A glutamate juts from one end of a helix face lined largely with alanines. It marks the site studied here, on phosphopantothenoylcysteine decarboxylase from core chlorophytes. The binder is a 63-residue miniprotein with a helix and three strands.

Target sequence: MQVETRDPLEAPEKQQSSQDGAAAAPQQEEQQPRPRRPRVLLGLSGSVATIKAPLLCRCLCEFADVRVIATAAARRFVGEGQLPPQAGQLLGDEDEWRQWKQVGDPVMHIELRRWADALVIAPLSANTLAKAAGGLCDNLLTCVVRAWDFDRPLLVAPAMNTLMWDSPFTRRHLDALAQLGVAVVPPVGKRLACGDVGLGAMAAPEAVAAAVAGALRRRYGGGAPDGAGMELPAGPPEALGGA

Starting binder: SEEERIIRMARRIIEELERRNPNISAVLIRLRGVDGRMKYFLVVLVRTPSGPIYYVTELFLRR

Structure prediction before any mutation:
Amino acid sequence: MQVETRDPLEAPEKQQSSQDGAAAAPQQEEQQPRPRRPRVLLGLSGSVATIKAPLLCRCLCEFADVRVIATAAARRFVGEGQLPPQAGQLLGDEDEWRQWKQVGDPVMHIELRRWADALVIAPLSANTLAKAAGGLCDNLLTCVVRAWDFDRPLLVAPAMNTLMWDSPFTRRHLDALAQLGVAVVPPVGKRLACGDVGLGAMAAPEAVAAAVAGALRRRYGGGAPDGAGMELPAGPPEALGGA
Amino acid sequence: SEEERIIRMARRIIEELERRNPNISAVLIRLRGVDGRMKYFLVVLVRTPSGPIYYVTELFLRR
């Protein structure tokens, strides 16, 4: 029997099928194979909204296994110790370089793309939006996007200055992503120095997480593509139905 | 219970939205909020010519 191999990009939480000590006959109602949790990649790009990443990650961890990628610019707004422990190491470009040493070694952005059931980029900065729309892949996050399987959910929560949000470039780039099936969680209003309200702030972390949960439920209601069942984020427990 | 009433409200809203709009899909999502309380979100996907857009609204009972 082969020992389960560890993907260097995954937390070592894989359910070890231990035959030792499992001789006790479990209760019949608890013997059903359990579906696995959804796997969500969280991409952080260069926006002050990245200060909300710990809250967003906590919300996502309620229903998913989460791994986090940050662009160099995003690291200005989030430190390694600020994320929930369940999310593991904050991944960036240095981690991909350190991992790959010769032909045949695993390529981190390919491993991450294969691992994930969904990708959410929150915040999506104007710069990362432009790169994604153009297919540029000069960092770990944009390489994951470039290699993404667009049959899987990809959501973005834009966050940028109101003038950048209003730019024709932003509309053009979002339209390009829309052609790939990328969904948008729209930005919300924020108070400007003049006292008016303009759009551009990232949607609340709970709203972004809820959108990801909804997308997972919509896409994987029939099970994961690899044949595994998936523990879908769902509405209230069914205990309501039966009392 | 409060939860049962939220669920019934959500079902009615979802049924009406989807009946009227073939480009809309909606689902109720239950999440633990940052304050530790369970919260209910109506997650609405609108399929537009400019791509899919997610609108999210928290549902709660008045009072």

All structures and outcomes below are computed, and none has been confirmed by experiment. Each round makes one or more replacements in the working design, the best binder so far, and compares the variant with it.

## Round 1: Ile29, Pro52 and Val56

Problem: What happens when the binder's strands take Ile29 to Asp, Pro52 to Phe and Val56 to Trp?

Solution: The variant is a far poorer predicted binder, with no reliable placement on the target. Ile29 normally covers target Ala210, Ala213 and Gly214, Pro52 lies along target residues 181 to 183, and Val56 meets target Ala207 and Ala211. Burying a charge or crowding in large rings could each be costly, but their effects cannot be separated.

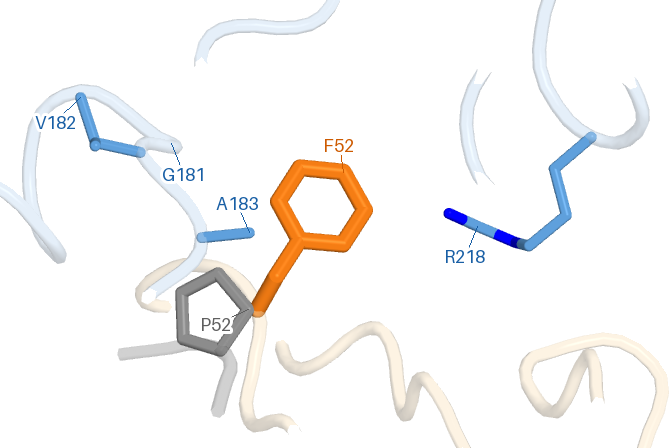
Pro52 to Phe near target Gly181, Val182 and Ala183, with the old side chain gray, the new one orange and the target blue. In every panel, a dashed line is a polar contact in that particular model; some don't hold up in repeat predictions, and the text doesn't count them.

## Round 2: Phe41

Problem: How does Phe41 to Lys, in the binder's second strand, fare?

Solution: The modelled interaction gets much weaker, and the docking becomes uncertain. The phenylalanine rests against target Glu206 and Ala210. Lysine might seem a good partner for the glutamate, but the spot apparently needs a broad nonpolar surface more than another charge.

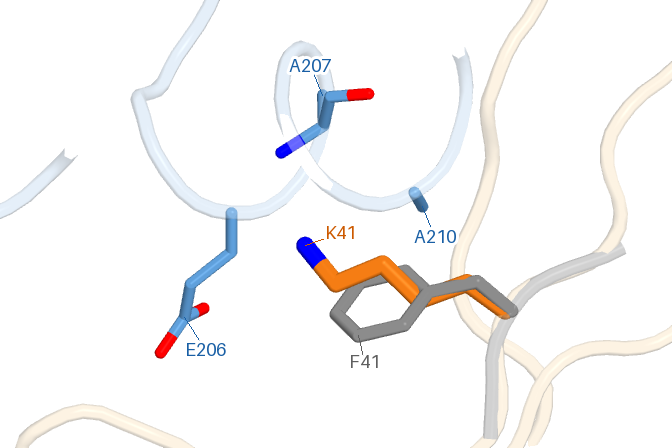
Phe41 to Lys, overlaid on the earlier pose, near target Glu206, Ala207 and Ala210.

## Round 3: Ser25, Leu31 and Val56

Problem: What follows from Ser25 to Thr and Leu31 to Trp in the first strand, with Val56 to Asn in the third?

Solution: The variant is far inferior by the score and has no dependable pose. Ser25 only grazes target Arg218, whereas Leu31 fits against target Phe63, Ala209 and Ala210. Tryptophan may overfill that space, and polar asparagine may suit the alanines under Val56 poorly, though neither is tested alone.

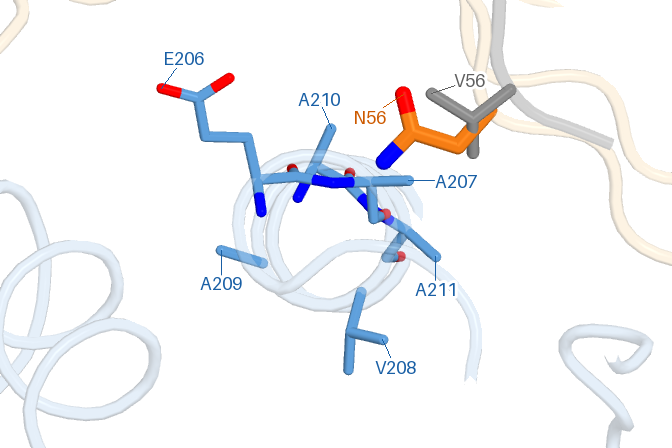
Val56 to Asn, overlaid on the earlier pose, near target Ala207 and Ala211.

## Round 4: Ser25, Ser50 and Phe60

Problem: What comes of Ser25 to Arg in the first strand, together with Ser50 to Arg and Phe60 to Val in loops?

Solution: This is a better predicted binder, and it becomes the working design. Both serines hardly reach the target. Arg25 now lies against target Arg218, while Arg50 forms a salt bridge with target Asp175 and leans on target Arg171 despite their like charges. Position 60 has no lasting contact either way. Longer reach may help, but this round cannot assign the credit.

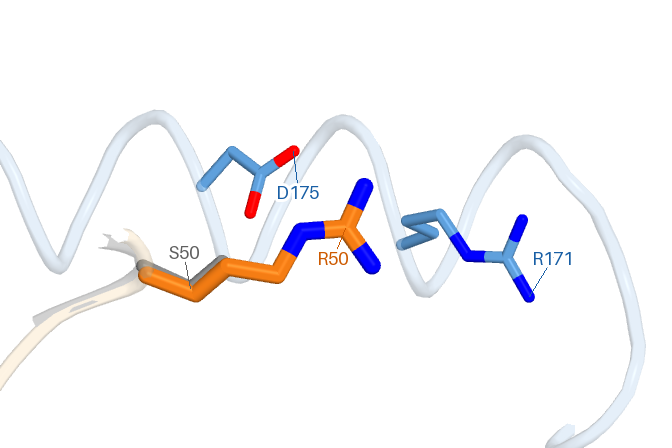
Ser50 to Arg beside target Arg171 and Asp175.

## Round 5: Arg32

Problem: Does Arg32 to Gln, in the first strand, make a difference?

Solution: The variant is about level by the score, so Arg32 stays. The arginine packs against target Glu62 and forms a salt bridge, while glutamine only brushes it. The ion pair seems to add little, as often happens where water competes for both charges.

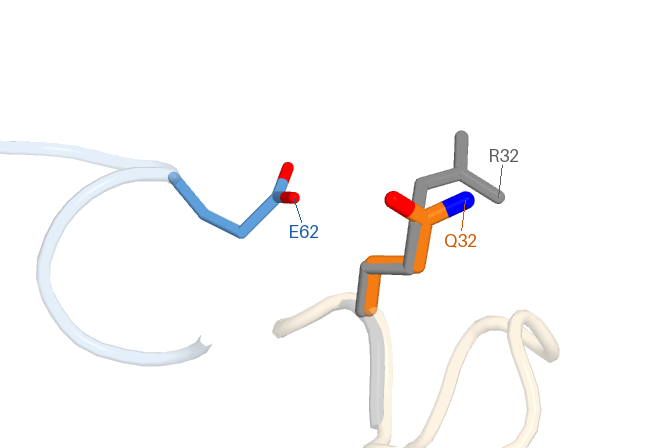
Arg32 to Gln beside target Glu62.

## Round 6: Ile29

Problem: What does Ile29 to Tyr do in the first strand?

Solution: The modelled interaction gets weaker. Tyrosine keeps target Ala210 and Ala213, loses Gly214 and reaches Pro233 and Ala234. Nearby, binder Leu31 leaves target Phe63 and Ala209 for Glu206. The larger ring probably disturbs a close fit, and the new contacts do not make up for it.

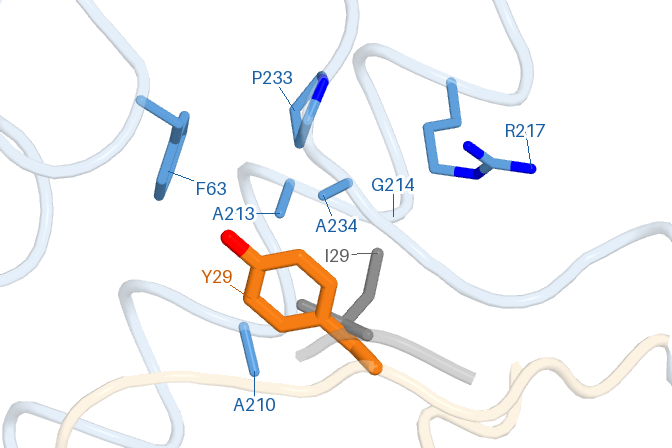
Ile29 to Tyr among target Ala210, Ala213, Gly214, Pro233 and Ala234.

## Round 7: Glu15

Problem: How does the design respond to Glu15 to Met, in the binder's helix?

Solution: The modelled interaction is essentially unchanged, and Glu15 is kept. Neither side chain holds a contact with the target, so the added nonpolar surface has no steady partner.

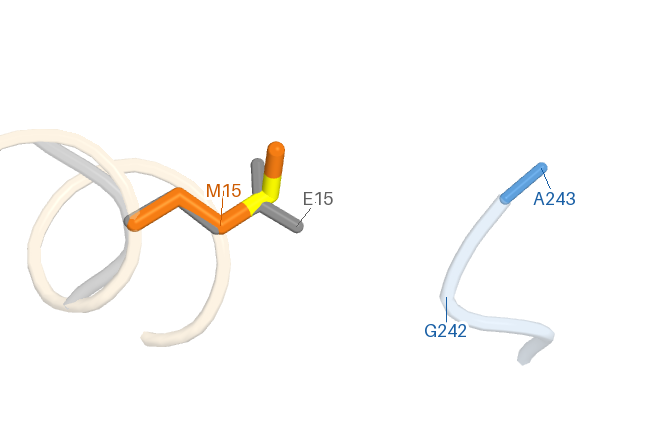
Glu15 to Met, with target Gly242 and Ala243.

## Round 8: Arg50

Problem: What if Arg50 to Ser restores the original loop residue?

Solution: The two are comparable predicted binders, and the working design retains Arg50. Serine gives up the salt bridge to target Asp175, barely reaching that residue and Ala178, but also escapes the like charge of target Arg171. The gain in round 4 therefore probably comes from elsewhere, with Arg25 likelier than Val60 because it touches the target.

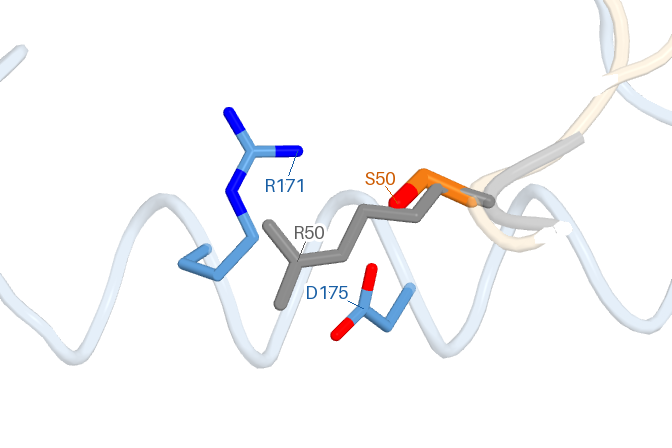
Arg50 to Ser beside target Arg171 and Asp175.

## Round 9: Asp35, Pro52 and Val56

Problem: What is the effect of Asp35 to Lys in a loop, with Pro52 to Leu and Val56 to Arg in the third strand?

Solution: The variant is a much poorer predicted binder, and its position on the target is unresolved. Asp35 sits near the like charge of target Glu206, so lysine looks attractive. However, arginine puts a bulky charge where Val56 meets alanines, and leucine replaces a proline whose backbone hydrogen-bonds to target Val184. Either could mask a benefit from the lysine.

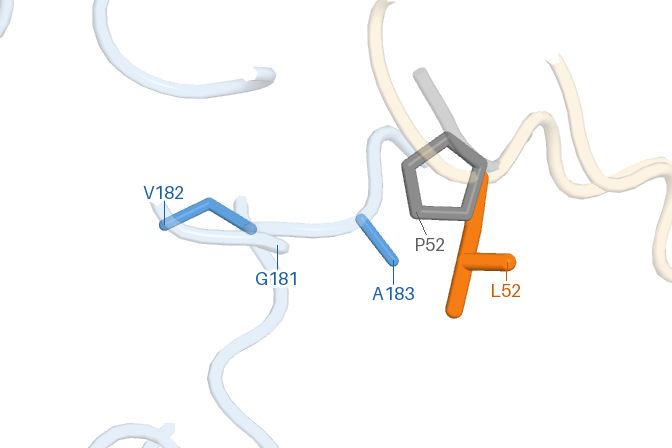
Pro52 to Leu, overlaid on the earlier pose, near target Gly181, Val182 and Ala183.

## Round 10: Lys39

Problem: How does Lys39 to Tyr, in the second strand, compare?

Solution: It is far inferior by the score. Lysine packs against target Glu206 and forms a salt bridge, whereas tyrosine finds no steady contact. Binder Val34 also loses its packing and backbone hydrogen bond to Glu206, touching target Arg58 instead, and binder Arg32 stops packing against target Glu62. Lys39 thus appears to anchor a whole network of contacts.

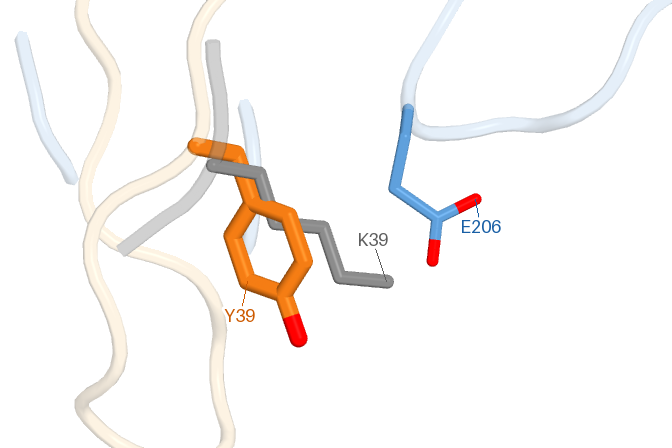
Lys39 to Tyr beside target Glu206.

## Round 11: Tyr55

Problem: What results from Tyr55 to Asp in the third strand?

Solution: The modelled interaction gets far weaker, and no trustworthy pose emerges. Tyr55 lies against target Pro186, and aromatic rings pair well with proline. Aspartate removes that surface and is also a poor strand former, so both packing and fold may suffer.

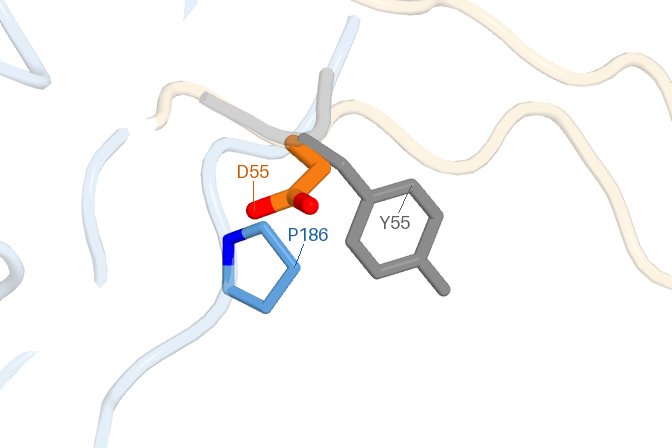
Tyr55 to Asp, overlaid on the earlier pose, beside target Pro186.

## Round 12: Glu15, Leu45 and Pro52

Problem: What happens with Glu15 to Arg in the helix, Leu45 to Pro in the second strand and Pro52 to Ile in the third?

Solution: The result is a far poorer predicted binder that cannot be placed reliably. Glu15 has no steady target contact, Leu45 rests on target Arg218, and Pro52 meets target Val182 and Ala183. Proline lacks the amide hydrogen used in strand pairing, making position 45 a suspect, though the loss of Pro52 may matter too.

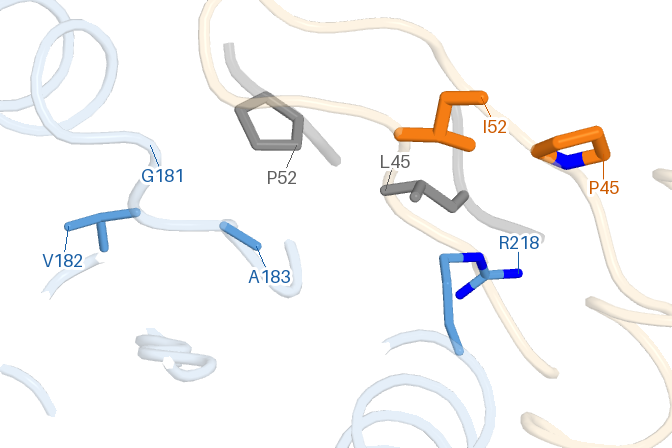
Pro52 to Ile and Leu45 to Pro, overlaid on the earlier pose, near target Val182, Ala183 and Arg218.

## Round 13: Glu15

Problem: Does Glu15 to Leu, in the helix, change the picture?

Solution: The variant is roughly equal by the score and is set aside. Leucine suits a helix, but like the glutamate it makes no lasting contact with the target.

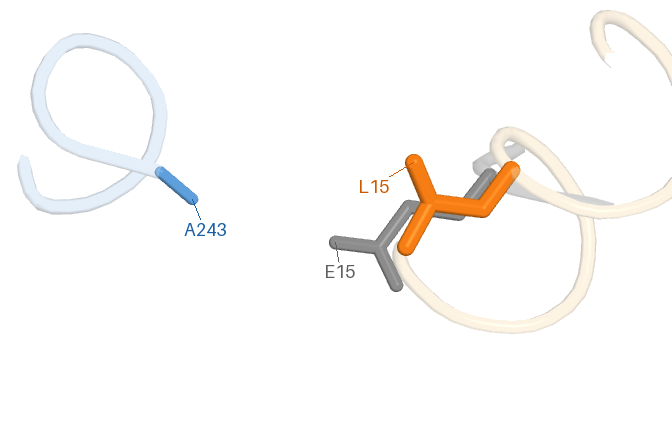
Glu15 to Leu, with target Ala243.

## Round 14: Leu45, Val46 and Ile53

Problem: How do Leu45 to Val and Val46 to Asp in the second strand fare alongside Ile53 to Thr in the third?

Solution: The modelled interaction gets weaker. The shorter Val45 scarcely reaches target Arg218, while Thr53 preserves the contact with target Pro186, and binder Pro52 picks up target Gly181. Position 46 stays off the interface, although aspartate could unsettle its strand. Lost packing at 45 is one plausible cause among several.

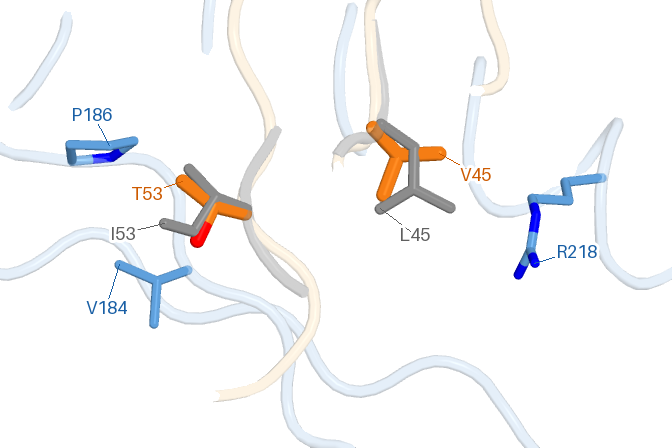
Ile53 to Thr and Leu45 to Val near target Val184, Pro186 and Arg218.

## Round 15: Glu15

Problem: What about Glu15 to Asp in the helix?

Solution: The variant is a similar predicted binder, so Glu15 remains. Shortening the side chain keeps its charge and leaves it without a steady target contact, as before.

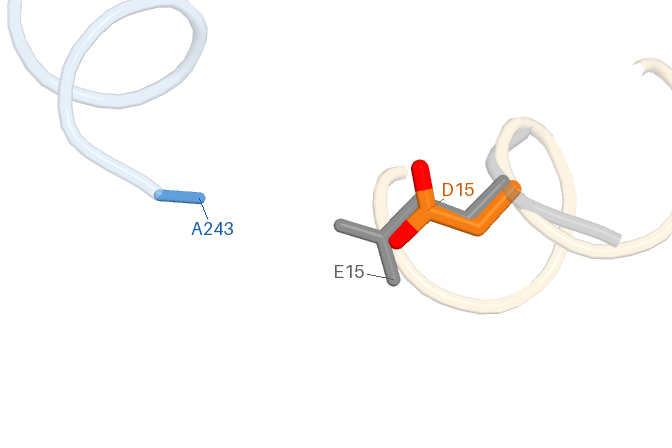
Glu15 to Asp, with target Ala243.

## Round 16: Val27

Problem: What does Val27 to Gln do in the first strand?

Solution: The modelled interaction gets stronger, and Gln27 joins the working design. Valine only skims target Gly214 and Arg217. Glutamine packs against Gly214 and hydrogen-bonds to its backbone. Glycine has no side chain to shield the helix backbone, which probably lets a long polar residue reach in.

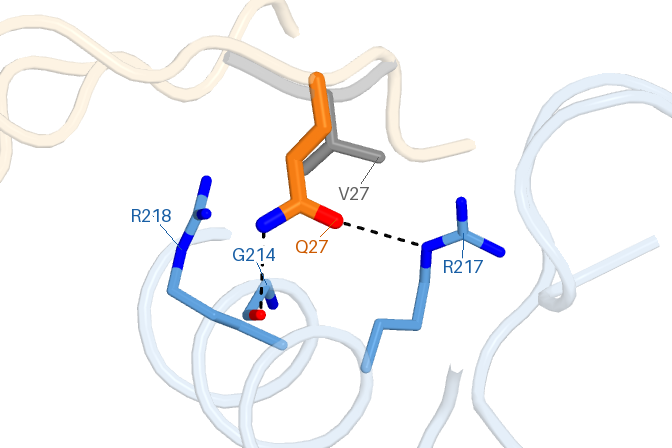
Val27 to Gln near target Gly214, Arg217 and Arg218.

## Round 17: Ile13

Problem: Does Ile13 to Leu, in the helix, matter?

Solution: The variant is about even by the score, and Ile13 stays. Neither residue engages the target consistently, and the swap preserves size and nonpolar character.

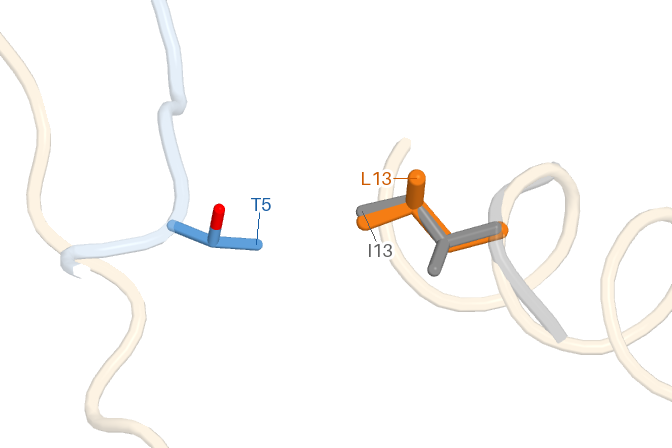
Ile13 to Leu, with the old binder overlaid on the new pose and target Thr5 shown.

## Round 18: Arg32

Problem: How does Arg32 to Trp, in the first strand, turn out?

Solution: It is far inferior by the score, with no credible docking. The salt bridge to target Glu62 is an unlikely explanation, since glutamine forgoes it at little cost. More probably the bulky, rigid ring fits badly where flexible polar side chains are tolerated.

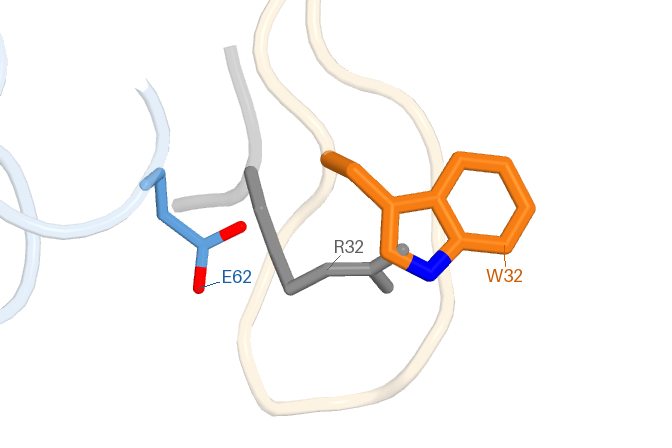
Arg32 to Trp, overlaid on the earlier pose, beside target Glu62.

## The resulting design

The best design carries Ser25 to Arg, Val27 to Gln, Ser50 to Arg and Phe60 to Val. It is a far better predicted binder than the start, with a confidently modelled interface.

Final binder: SEEERIIRMARRIIEELERRNPNIRAQLIRLRGVDGRMKYFLVVLVRTPRGPIYYVTELVLRR

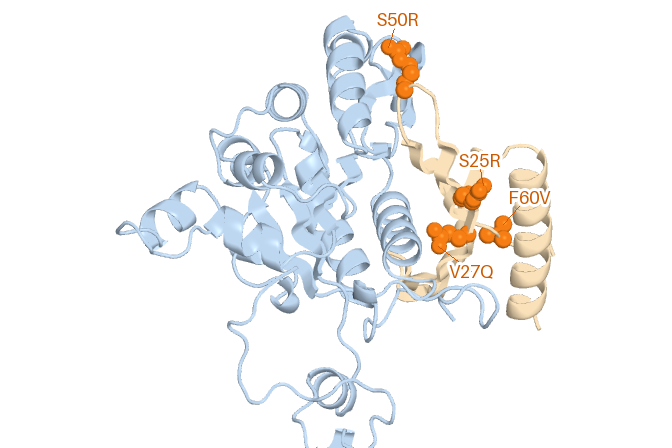
The whole final complex, with the target pale blue, the binder pale orange and the changed side chains as orange spheres.

## What the predictions favor

The predictions favor close nonpolar packing on the target's alanine-rich helix, through binder Ile29, Leu31, Phe41 and Val56. The evidence is direct for positions 29 and 41, while 31 and 56 change only alongside other replacements. Around target Glu206, they favor the positive charge of Lys39 and the backbone hydrogen bond from Val34.

In the binder's third strand, Pro52 and Tyr54 pair through their backbones with target Val184, and Tyr55 supplies a ring for target Pro186. Toward the far end of the target helix, Gln27 is favored for reaching the Gly214 backbone, and long side chains at binder positions 25 and 45 probably help by lying against target Arg218.

The salt bridges from binder positions 32 and 50 appear dispensable, and the single replacements tried at 13 and 15 make little difference. The predictions argue against large rings at 29, 32 and 39, and against trading the aromatic residues at 41 and 55 for charged ones.